# Sequence variants of an antibody Fv against a CopG-domain protein

The target was a ribbon-helix-helix CopG domain-containing protein from Enterobacterales.

Target sequence: MGTSNDHLKFFRLRIDEDIIEKINREAQIKDGMKQDLISDVADWFATQRSKGEIPPRYFASRTCAEYEGIWVRKETAKRIEELAKTDGTNASRVLYTALARYVEKK

Starting Fv, with VH and VL each numbered sequentially: VH: QVQLVQSGAEVKKPGASVKVSCKASGYTFTNPFMHWVRQAPGQGLEWMGRINANDGDTKYAPRLQDRVTMTRDTSTSTVYMELSSLRSEDTAVYYCARFMDGYGMAYWGQGTTVTVSS VL: DVVMTQSPLSLPVTLGQPASISCKSSQSLDDEILPAELHWFQQRPGQSPRRLIYKVSYRSSGVPDRFSGSGSGTDFTLKISRVEAEDVGVYYCMQSLQGPSTFGQGTRLEIK

Predicted starting complex, target first:
Amino acid sequence: MGTSNDHLKFFRLRIDEDIIEKINREAQIKDGMKQDLISDVADWFATQRSKGEIPPRYFASRTCAEYEGIWVRKETAKRIEELAKTDGTNASRVLYTALARYVEKK
Amino acid sequence: QVQLVQSGAEVKKPGASVKVSCKASGYTFTNPFMHWVRQAPGQGLEWMGRINANDGDTKYAPRLQDRVTMTRDTSTSTVYMELSSLRSEDTAVYYCARFMDGYGMAYWGQGTTVTVSS
Amino acid sequence: DVVMTQSPLSLPVTLGQPASISCKSSQSLDDEILPAELHWFQQRPGQSPRRLIYKVSYRSSGVPDRFSGSGSGTDFTLKISRVEAEDVGVYYCMQSLQGPSTFGQGTRLEIK
């Protein structure tokens, strides 16, 4: 058996404090793992993008925001990377935007 | 191979307590949640609560909250469920289980029969 | 508490035929954005339960694709496209959105 994270992929990105706090709080309330919640949000975003429900417009985090280490499921990471390529951006920007859009809709 | 091995069957009198153990092997602790579910004879499944094996944080079903305690021993990869003030209706098979570990794989222990008889 | 109600409670099925099990919750399990926390478990005779489907429609590893889940709101369904002898057992739905987590009463599937 490999490490416990063999099914996950790591991203390091700046995330606004209020966004990461809301994600952390929701995962705690749901009694769930943060990486699973983030992966579900990313999958939702990729699906919305594929349906044309959300435009290919990507946000930048604030430069003063702290770096966060984020783990997501490998199949989710693949979807995010493919979307980034299609939309002319990078995977960290796609992941950040997915989280920002999710928090905005909640 | 992931395995959850539980302690053996128990026979108890009303008013006593029982403590069931669940030892994990072949599993890493990145998903630390262990759930307890019981099943009375001929009945369905009842969620009892869960413990975070890393920090010991617990959440219990409100019906059982006053009588159930879950603890862990990280050195042996073991969690415990203790149910006090036993009643005949606590007669059941008690299962430990891990849910929600990424790809939705769930691992269940073999079950521990607890019989409460007067 | 969220009450989960399954139907039918007993389901005799001819080998090779489809089976369908309904699960209704007393409250909506919808999340505006994410999949509902509705899961399906199988308990074969004399065995511990195992998870078949999580979050409505995701199959657990090793579960054959003849099992599928669907639904939203308060109404959820587990389907078996072609029942095999090994499918005999009791099937439970469970919600984990709100504490306490609660199970349906179970549906006993038998081969007739």

Every structure and outcome here came from computation, not from experimental measurement.

## Candidate 1: VH Gly104→Arg

Our model estimated that VH Gly104→Arg left binding about the same. The glycine, in CDR-H3, had no consistent target contact, and the much longer arginine only grazed target His7. The pose shifted and VL Asp31 gained a salt bridge to target Lys30, but without net benefit. The starting design remained the parent sequence, the best so far.

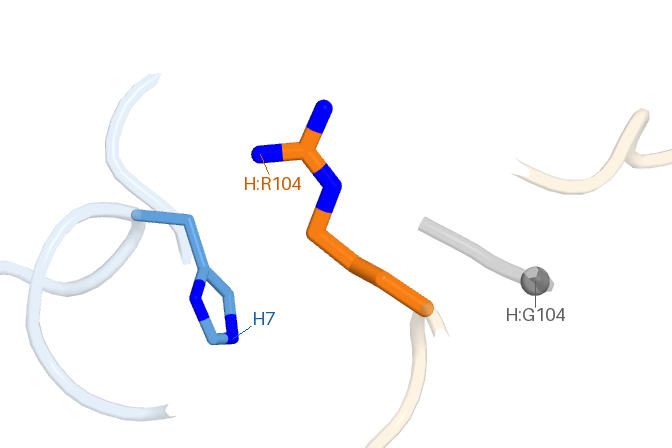
VH Gly104→Arg beside target His7, with the old side chain in gray, the new one in orange and the target in blue. Dashes in these pictures mark polar contacts in a single prediction; the text goes by what most predictions agree on, which may be fewer bonds.

## Candidate 2: VH Lys59→Asn

According to the prediction, the VH Lys59→Asn variant bound far worse than the parent sequence. The CDR-H2 lysine had only brushed target Ile29 and Asp31. Its positive charge near that aspartate may have mattered, but the variant could not be placed reliably on the target, leaving the cause uncertain.

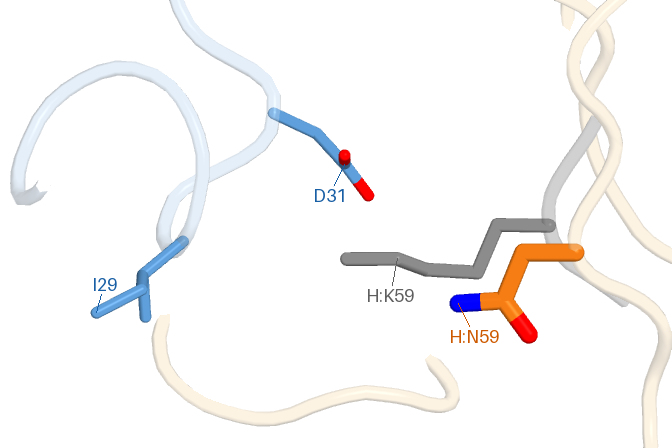
VH Lys59→Asn with target Ile29 and Asp31.

## Candidate 3: VH Arg50→His

Modelling placed VH Arg50→His far below the parent sequence. The CDR-H2 arginine had rested against target Asp31 in a salt bridge, and without it no dependable binding arrangement emerged. Histidine, shorter and mostly uncharged, probably could not replace that pairing.

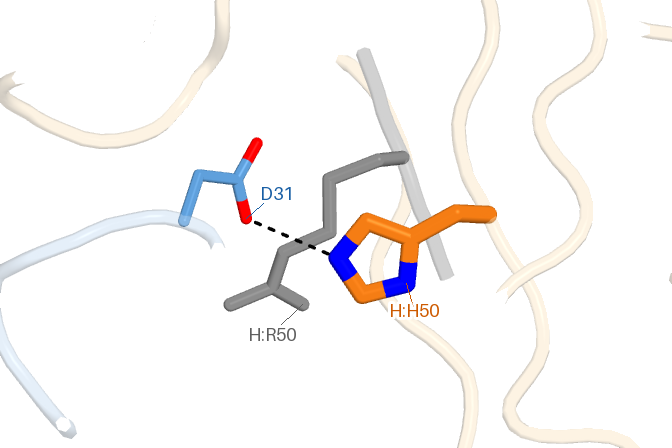
VH Arg50→His with target Asp31.

## Candidate 4: VH Gly104→Arg and VL Ser101→Tyr

The predicted effect of VH Gly104→Arg with VL Ser101→Tyr was an improvement in binding, and both entered the parent sequence. Neither original residue had engaged the target steadily. Now the arginine lay against target His7, while the CDR-L3 tyrosine hydrogen-bonded to target Asp31. Elsewhere, VL Glu32 formed a salt bridge with target Lys105 and VL Leu34 met target Leu37, although VL Ile33 left target Lys106.

Since the arginine alone had been neutral, the gain probably required the tyrosine, whose hydroxyl reaches farther than serine's. Whether tyrosine would have sufficed alone went untested.

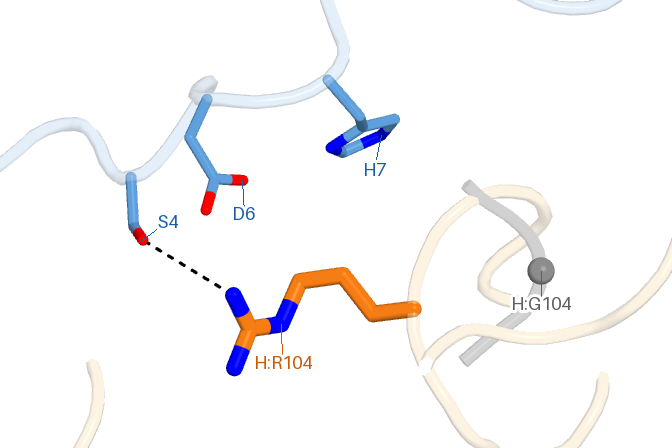
VH Gly104→Arg near target Ser4, Asp6 and His7, with the old binder overlaid on the new pose.

## Candidate 5: VH Tyr27→Ser and VH Arg50→His

The combination of VH Tyr27→Ser and VH Arg50→His came back with lower predicted affinity. VH position 27, in CDR-H1, had no stable target contact either way. VH His50 lost the salt bridge to target Asp31, VL Tyr101 lost its hydrogen bond there, and VH Asn31 parted from target Met33. Candidate 3 made the histidine the likelier cause.

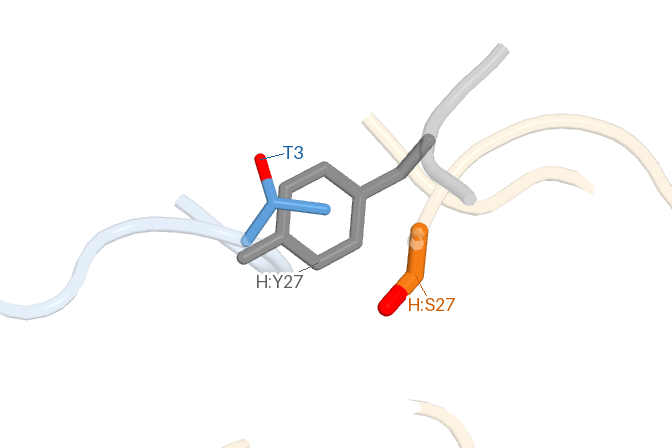
VH Tyr27→Ser near target Thr3, with the old binder overlaid on the new pose.

## Candidate 6: VH Ala106→Ser

Applied to the parent sequence, VH Ala106→Ser was predicted to benefit binding, and it was carried forward. Neither residue at this CDR-H3 position made steady contact with the target, but VH Asn31 gained a hydrogen bond to the backbone of target Asp31. The effect was presumably indirect, perhaps through a change in how the loops sat.

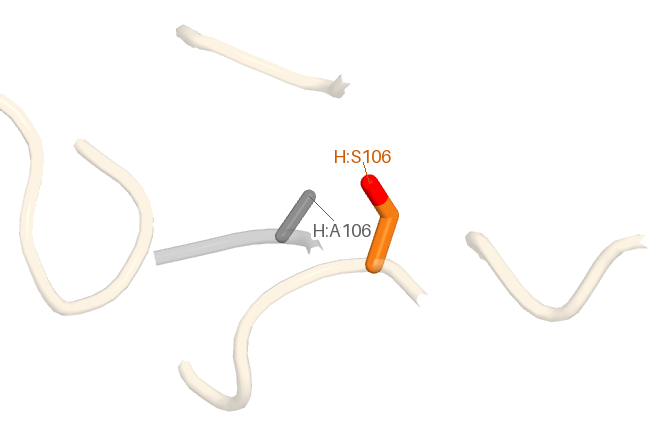
VH Ala106→Ser, with no target residue near enough to draw.

## Candidate 7: VH Tyr103→Thr

Our model estimated that VH Tyr103→Thr diminished binding. The CDR-H3 tyrosine had leaned on target His7. Threonine kept that contact, added a hydrogen bond to it and touched target Arg73, but VH Asn31 lost its bond to the target backbone. The new contacts may not have made up for that bond or for the broad aromatic ring.

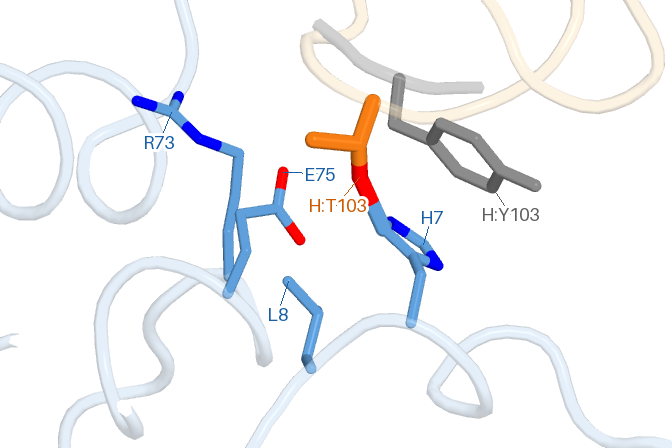
VH Tyr103→Thr with target His7, Leu8, Arg73 and Glu75.

## Candidate 8: VL Ile33→Leu and VL Tyr58→Ser

According to the prediction, the variant with VL Ile33→Leu and VL Tyr58→Ser bound worse than the parent sequence. In CDR-L1, leucine preserved isoleucine's contacts with target Trp44, Tyr102 and Lys105 and added Lys106. In CDR-L2, serine gave up tyrosine's hydrogen bond and packing with target Arg73. That loss was a plausible cause, though other contacts moved and neither substitution was tried alone.

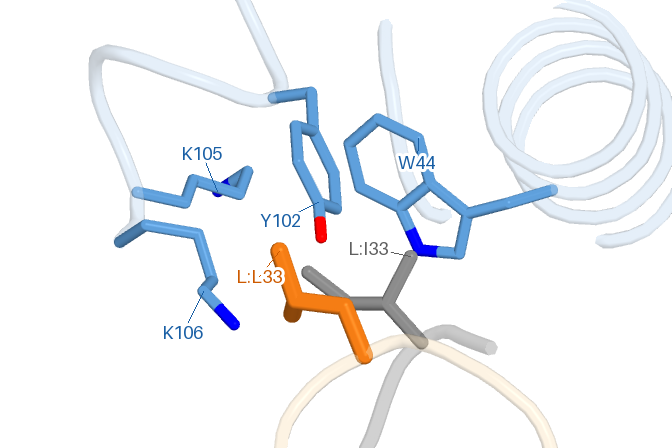
VL Ile33→Leu with target Trp44, Tyr102, Lys105 and Lys106.

## Candidate 9: VH Asn52→Phe

Modelling ranked VH Asn52→Phe far below the parent sequence. The CDR-H2 asparagine had merely skimmed target Gln28, and phenylalanine found no steady partner, so local contacts explained little. The bulky ring may have disturbed the wider fit: VH Asn31 lost its backbone hydrogen bond, and VL Leu34 and Pro35 came away from target Leu37 and Asp40, respectively.

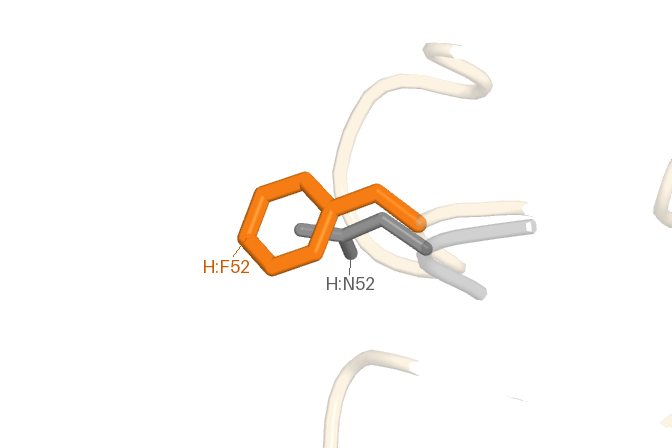
VH Asn52→Phe, with the old binder overlaid on the new pose and no target residue near enough to draw.

## Candidate 10: VH Asn31→Leu and VH His35→Lys

The computed effect of VH Asn31→Leu with VH His35→Lys was a reduction in binding. In CDR-H1, the asparagine had bonded to the backbone of target Asp31 and touched target Met33, while the histidine sat against that same aspartate. Neither replacement held a contact. Leucine's side chain cannot hydrogen-bond, and lysine formed no salt bridge despite its charge, but their separate effects remained unknown.

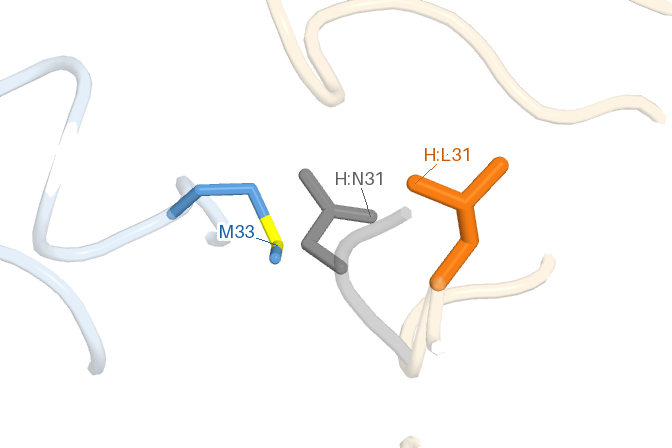
VH Asn31→Leu near target Met33, with the old binder overlaid on the new pose.

## Candidate 11: VH Arg50→Lys

For VH Arg50→Lys, predicted affinity fell sharply. Lysine kept the positive charge, yet it scarcely reached target Asp31 and the salt bridge disappeared. VL Tyr101 also lost its hydrogen bond to that aspartate, although VH His35 gained one. Together with the histidine variants, this suggested that the site needed arginine's reach and flat guanidinium group.

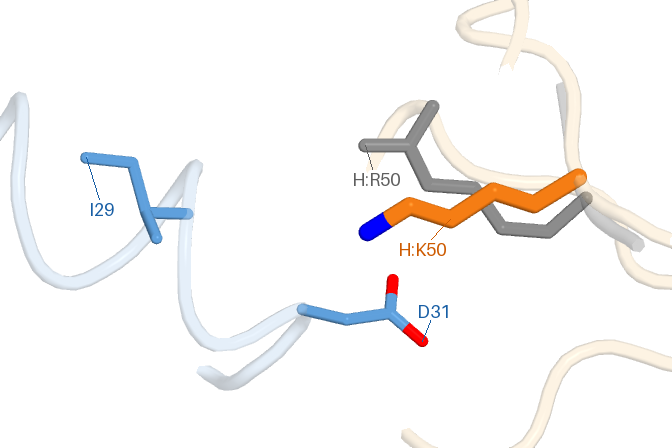
VH Arg50→Lys with target Ile29 and Asp31.

## Candidate 12: VH Asn31→Ile and VL Lys55→Met

Applied together, VH Asn31→Ile and VL Lys55→Met were predicted to be highly detrimental to binding. Isoleucine lost the hydrogen bond to the backbone of target Asp31 and only brushed target Met33. Methionine, in CDR-L2, lay against target Asp40 but could not reproduce lysine's salt bridge. Each substitution removed a polar interaction, so either or both could have been responsible.

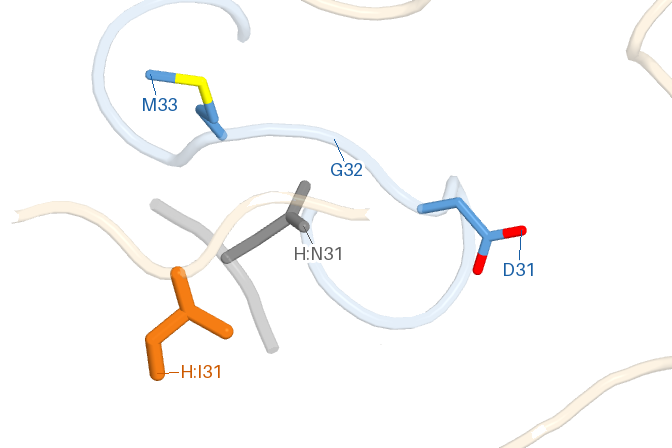
VH Asn31→Ile with target Asp31, Gly32 and Met33.

## Candidate 13: VL Glu37→Leu

Our model estimated that VL Glu37→Leu boosted binding, and it joined the parent sequence. Despite their opposite charges, the CDR-L1 glutamate had hardly met target Lys30. Leucine nestled against it, plausibly using the hydrocarbon stretch of the lysine side chain.

The backbone of VL Leu97 also gained a hydrogen bond to target Lys30, and VL Lys55 gained a salt bridge to target Asp36. These gains apparently outweighed VL Lys55 approaching the like-charged target Arg73 and VH Gly102 losing its backbone bond to target Asp36.

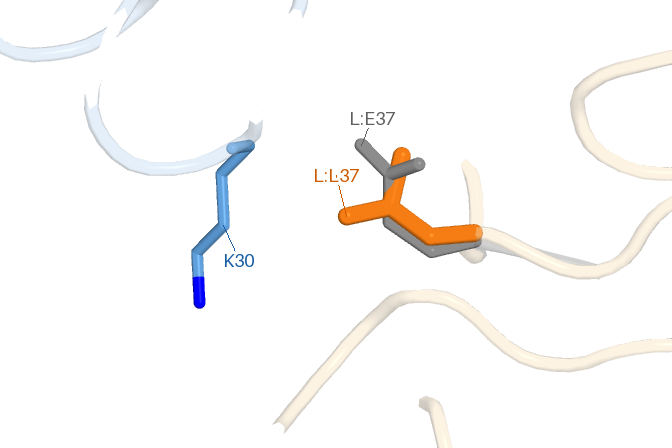
VL Glu37→Leu with target Lys30.

## Candidate 14: VL Leu37→Pro

According to the prediction, the VL Leu37→Pro variant bound about as well as the parent sequence, which kept its leucine. Proline lost the contact with target Lys30, and the VL Leu97 hydrogen bond went too. Because these losses cost so little, the previous gain may have owed more to removing glutamate than to leucine's packing.

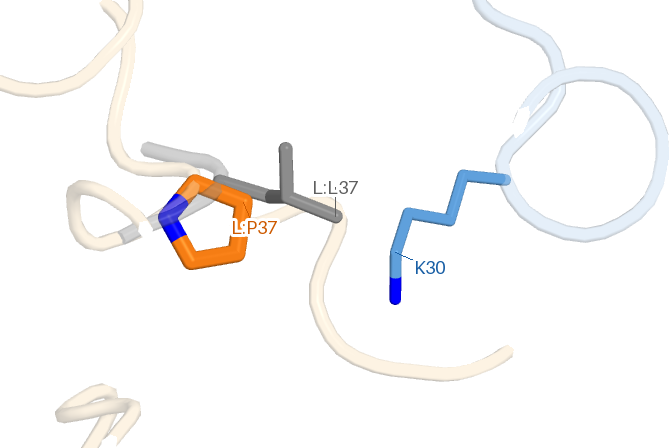
VL Leu37→Pro with target Lys30.

## Candidate 15: VL Pro35→Ser and VL Tyr101→Pro

Modelling put VL Pro35→Ser with VL Tyr101→Pro far below the parent sequence. The CDR-L1 proline's contact with target Asp40 vanished, as did the tyrosine's hydrogen bond to target Asp31. The pose shifted, and VH Asn31, His35 and Lys59 lost interactions too. Removing or adding a proline can reshape a loop, so neither substitution could be singled out.

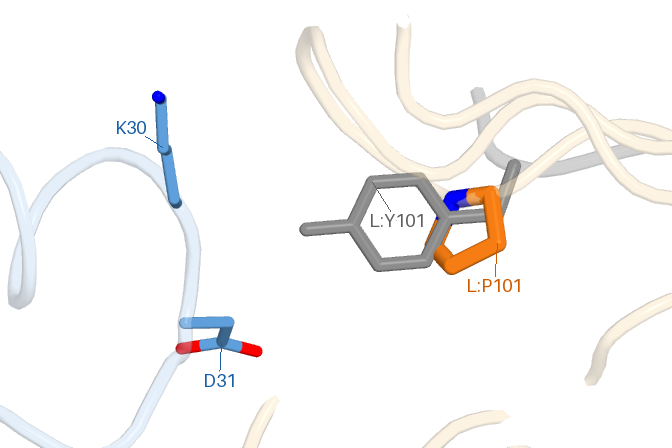
VL Tyr101→Pro with target Lys30 and Asp31.

## Candidate 16: VH Met100→Tyr

The predicted effect of VH Met100→Tyr was weaker binding. The CDR-H3 methionine had lightly touched the target from Lys30 to Met33. Tyrosine pressed against target Asp36 and hydrogen-bonded to it, but VH Asn31 and His35 lost interactions with target Asp31, and VH Asp101 left target Met33. The rigid ring may have displaced neighbors that flexible methionine had accommodated.

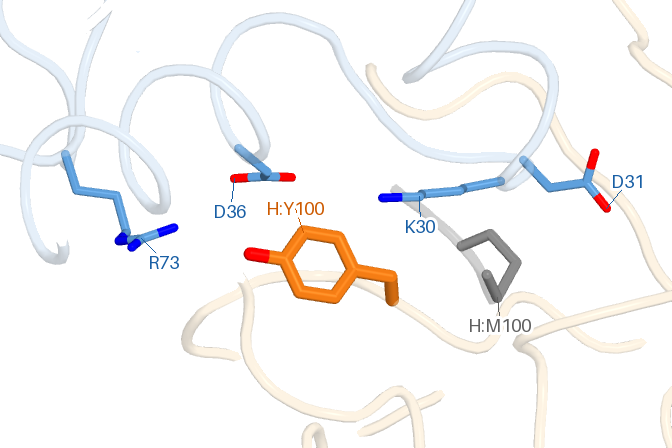
VH Met100→Tyr with target Lys30, Asp31, Asp36 and Arg73.

## The resulting design

Candidate 13 was the best overall, with far better predicted binding than the start and a confidently modelled interface. It carried VH Gly104→Arg, VH Ala106→Ser, VL Glu37→Leu and VL Ser101→Tyr.

Final sequence: VH: QVQLVQSGAEVKKPGASVKVSCKASGYTFTNPFMHWVRQAPGQGLEWMGRINANDGDTKYAPRLQDRVTMTRDTSTSTVYMELSSLRSEDTAVYYCARFMDGYRMSYWGQGTTVTVSS VL: DVVMTQSPLSLPVTLGQPASISCKSSQSLDDEILPALLHWFQQRPGQSPRRLIYKVSYRSSGVPDRFSGSGSGTDFTLKISRVEAEDVGVYYCMQSLQGPYTFGQGTRLEIK

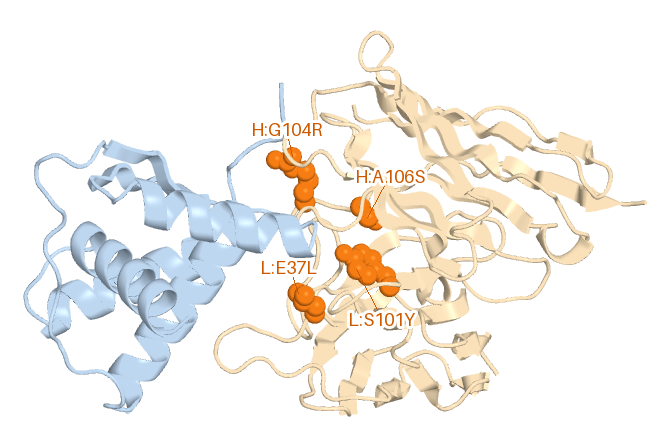
The whole final complex, with the target in pale blue, the binder in pale orange and side chains that differ from the start as orange spheres.

## What this target wants from a binder

Above all, the predictions favored a closely fitted polar site around target Asp31. That meant arginine at VH 50 and lysine at VH 59 for salt bridges, tyrosine at VL 101 for a hydrogen bond, and asparagine at VH 31 to reach the backbone, with VH Phe33 and His35 alongside.

On the target's helices, the favored design set nonpolar VL Ile33, Leu34 and Pro35 against a patch that included target Leu37, Asp40, Trp44 and Tyr102. VL Lys55 paired with target Asp36 and Asp40, and VL Tyr58 with target Arg73, though these VL preferences rested on contacts and paired substitutions. Single substitutions supported tyrosine at VH 103, serine at VH 106, and leucine or proline over glutamate at VL 37.

The predictions argued against shortening VH Arg50, even with its charge preserved, against trading polar partners for hydrophobic ones, and against aromatic bulk at VH 52 or 100. They favored preserving the network around target Asp31 over adding a contact at its expense.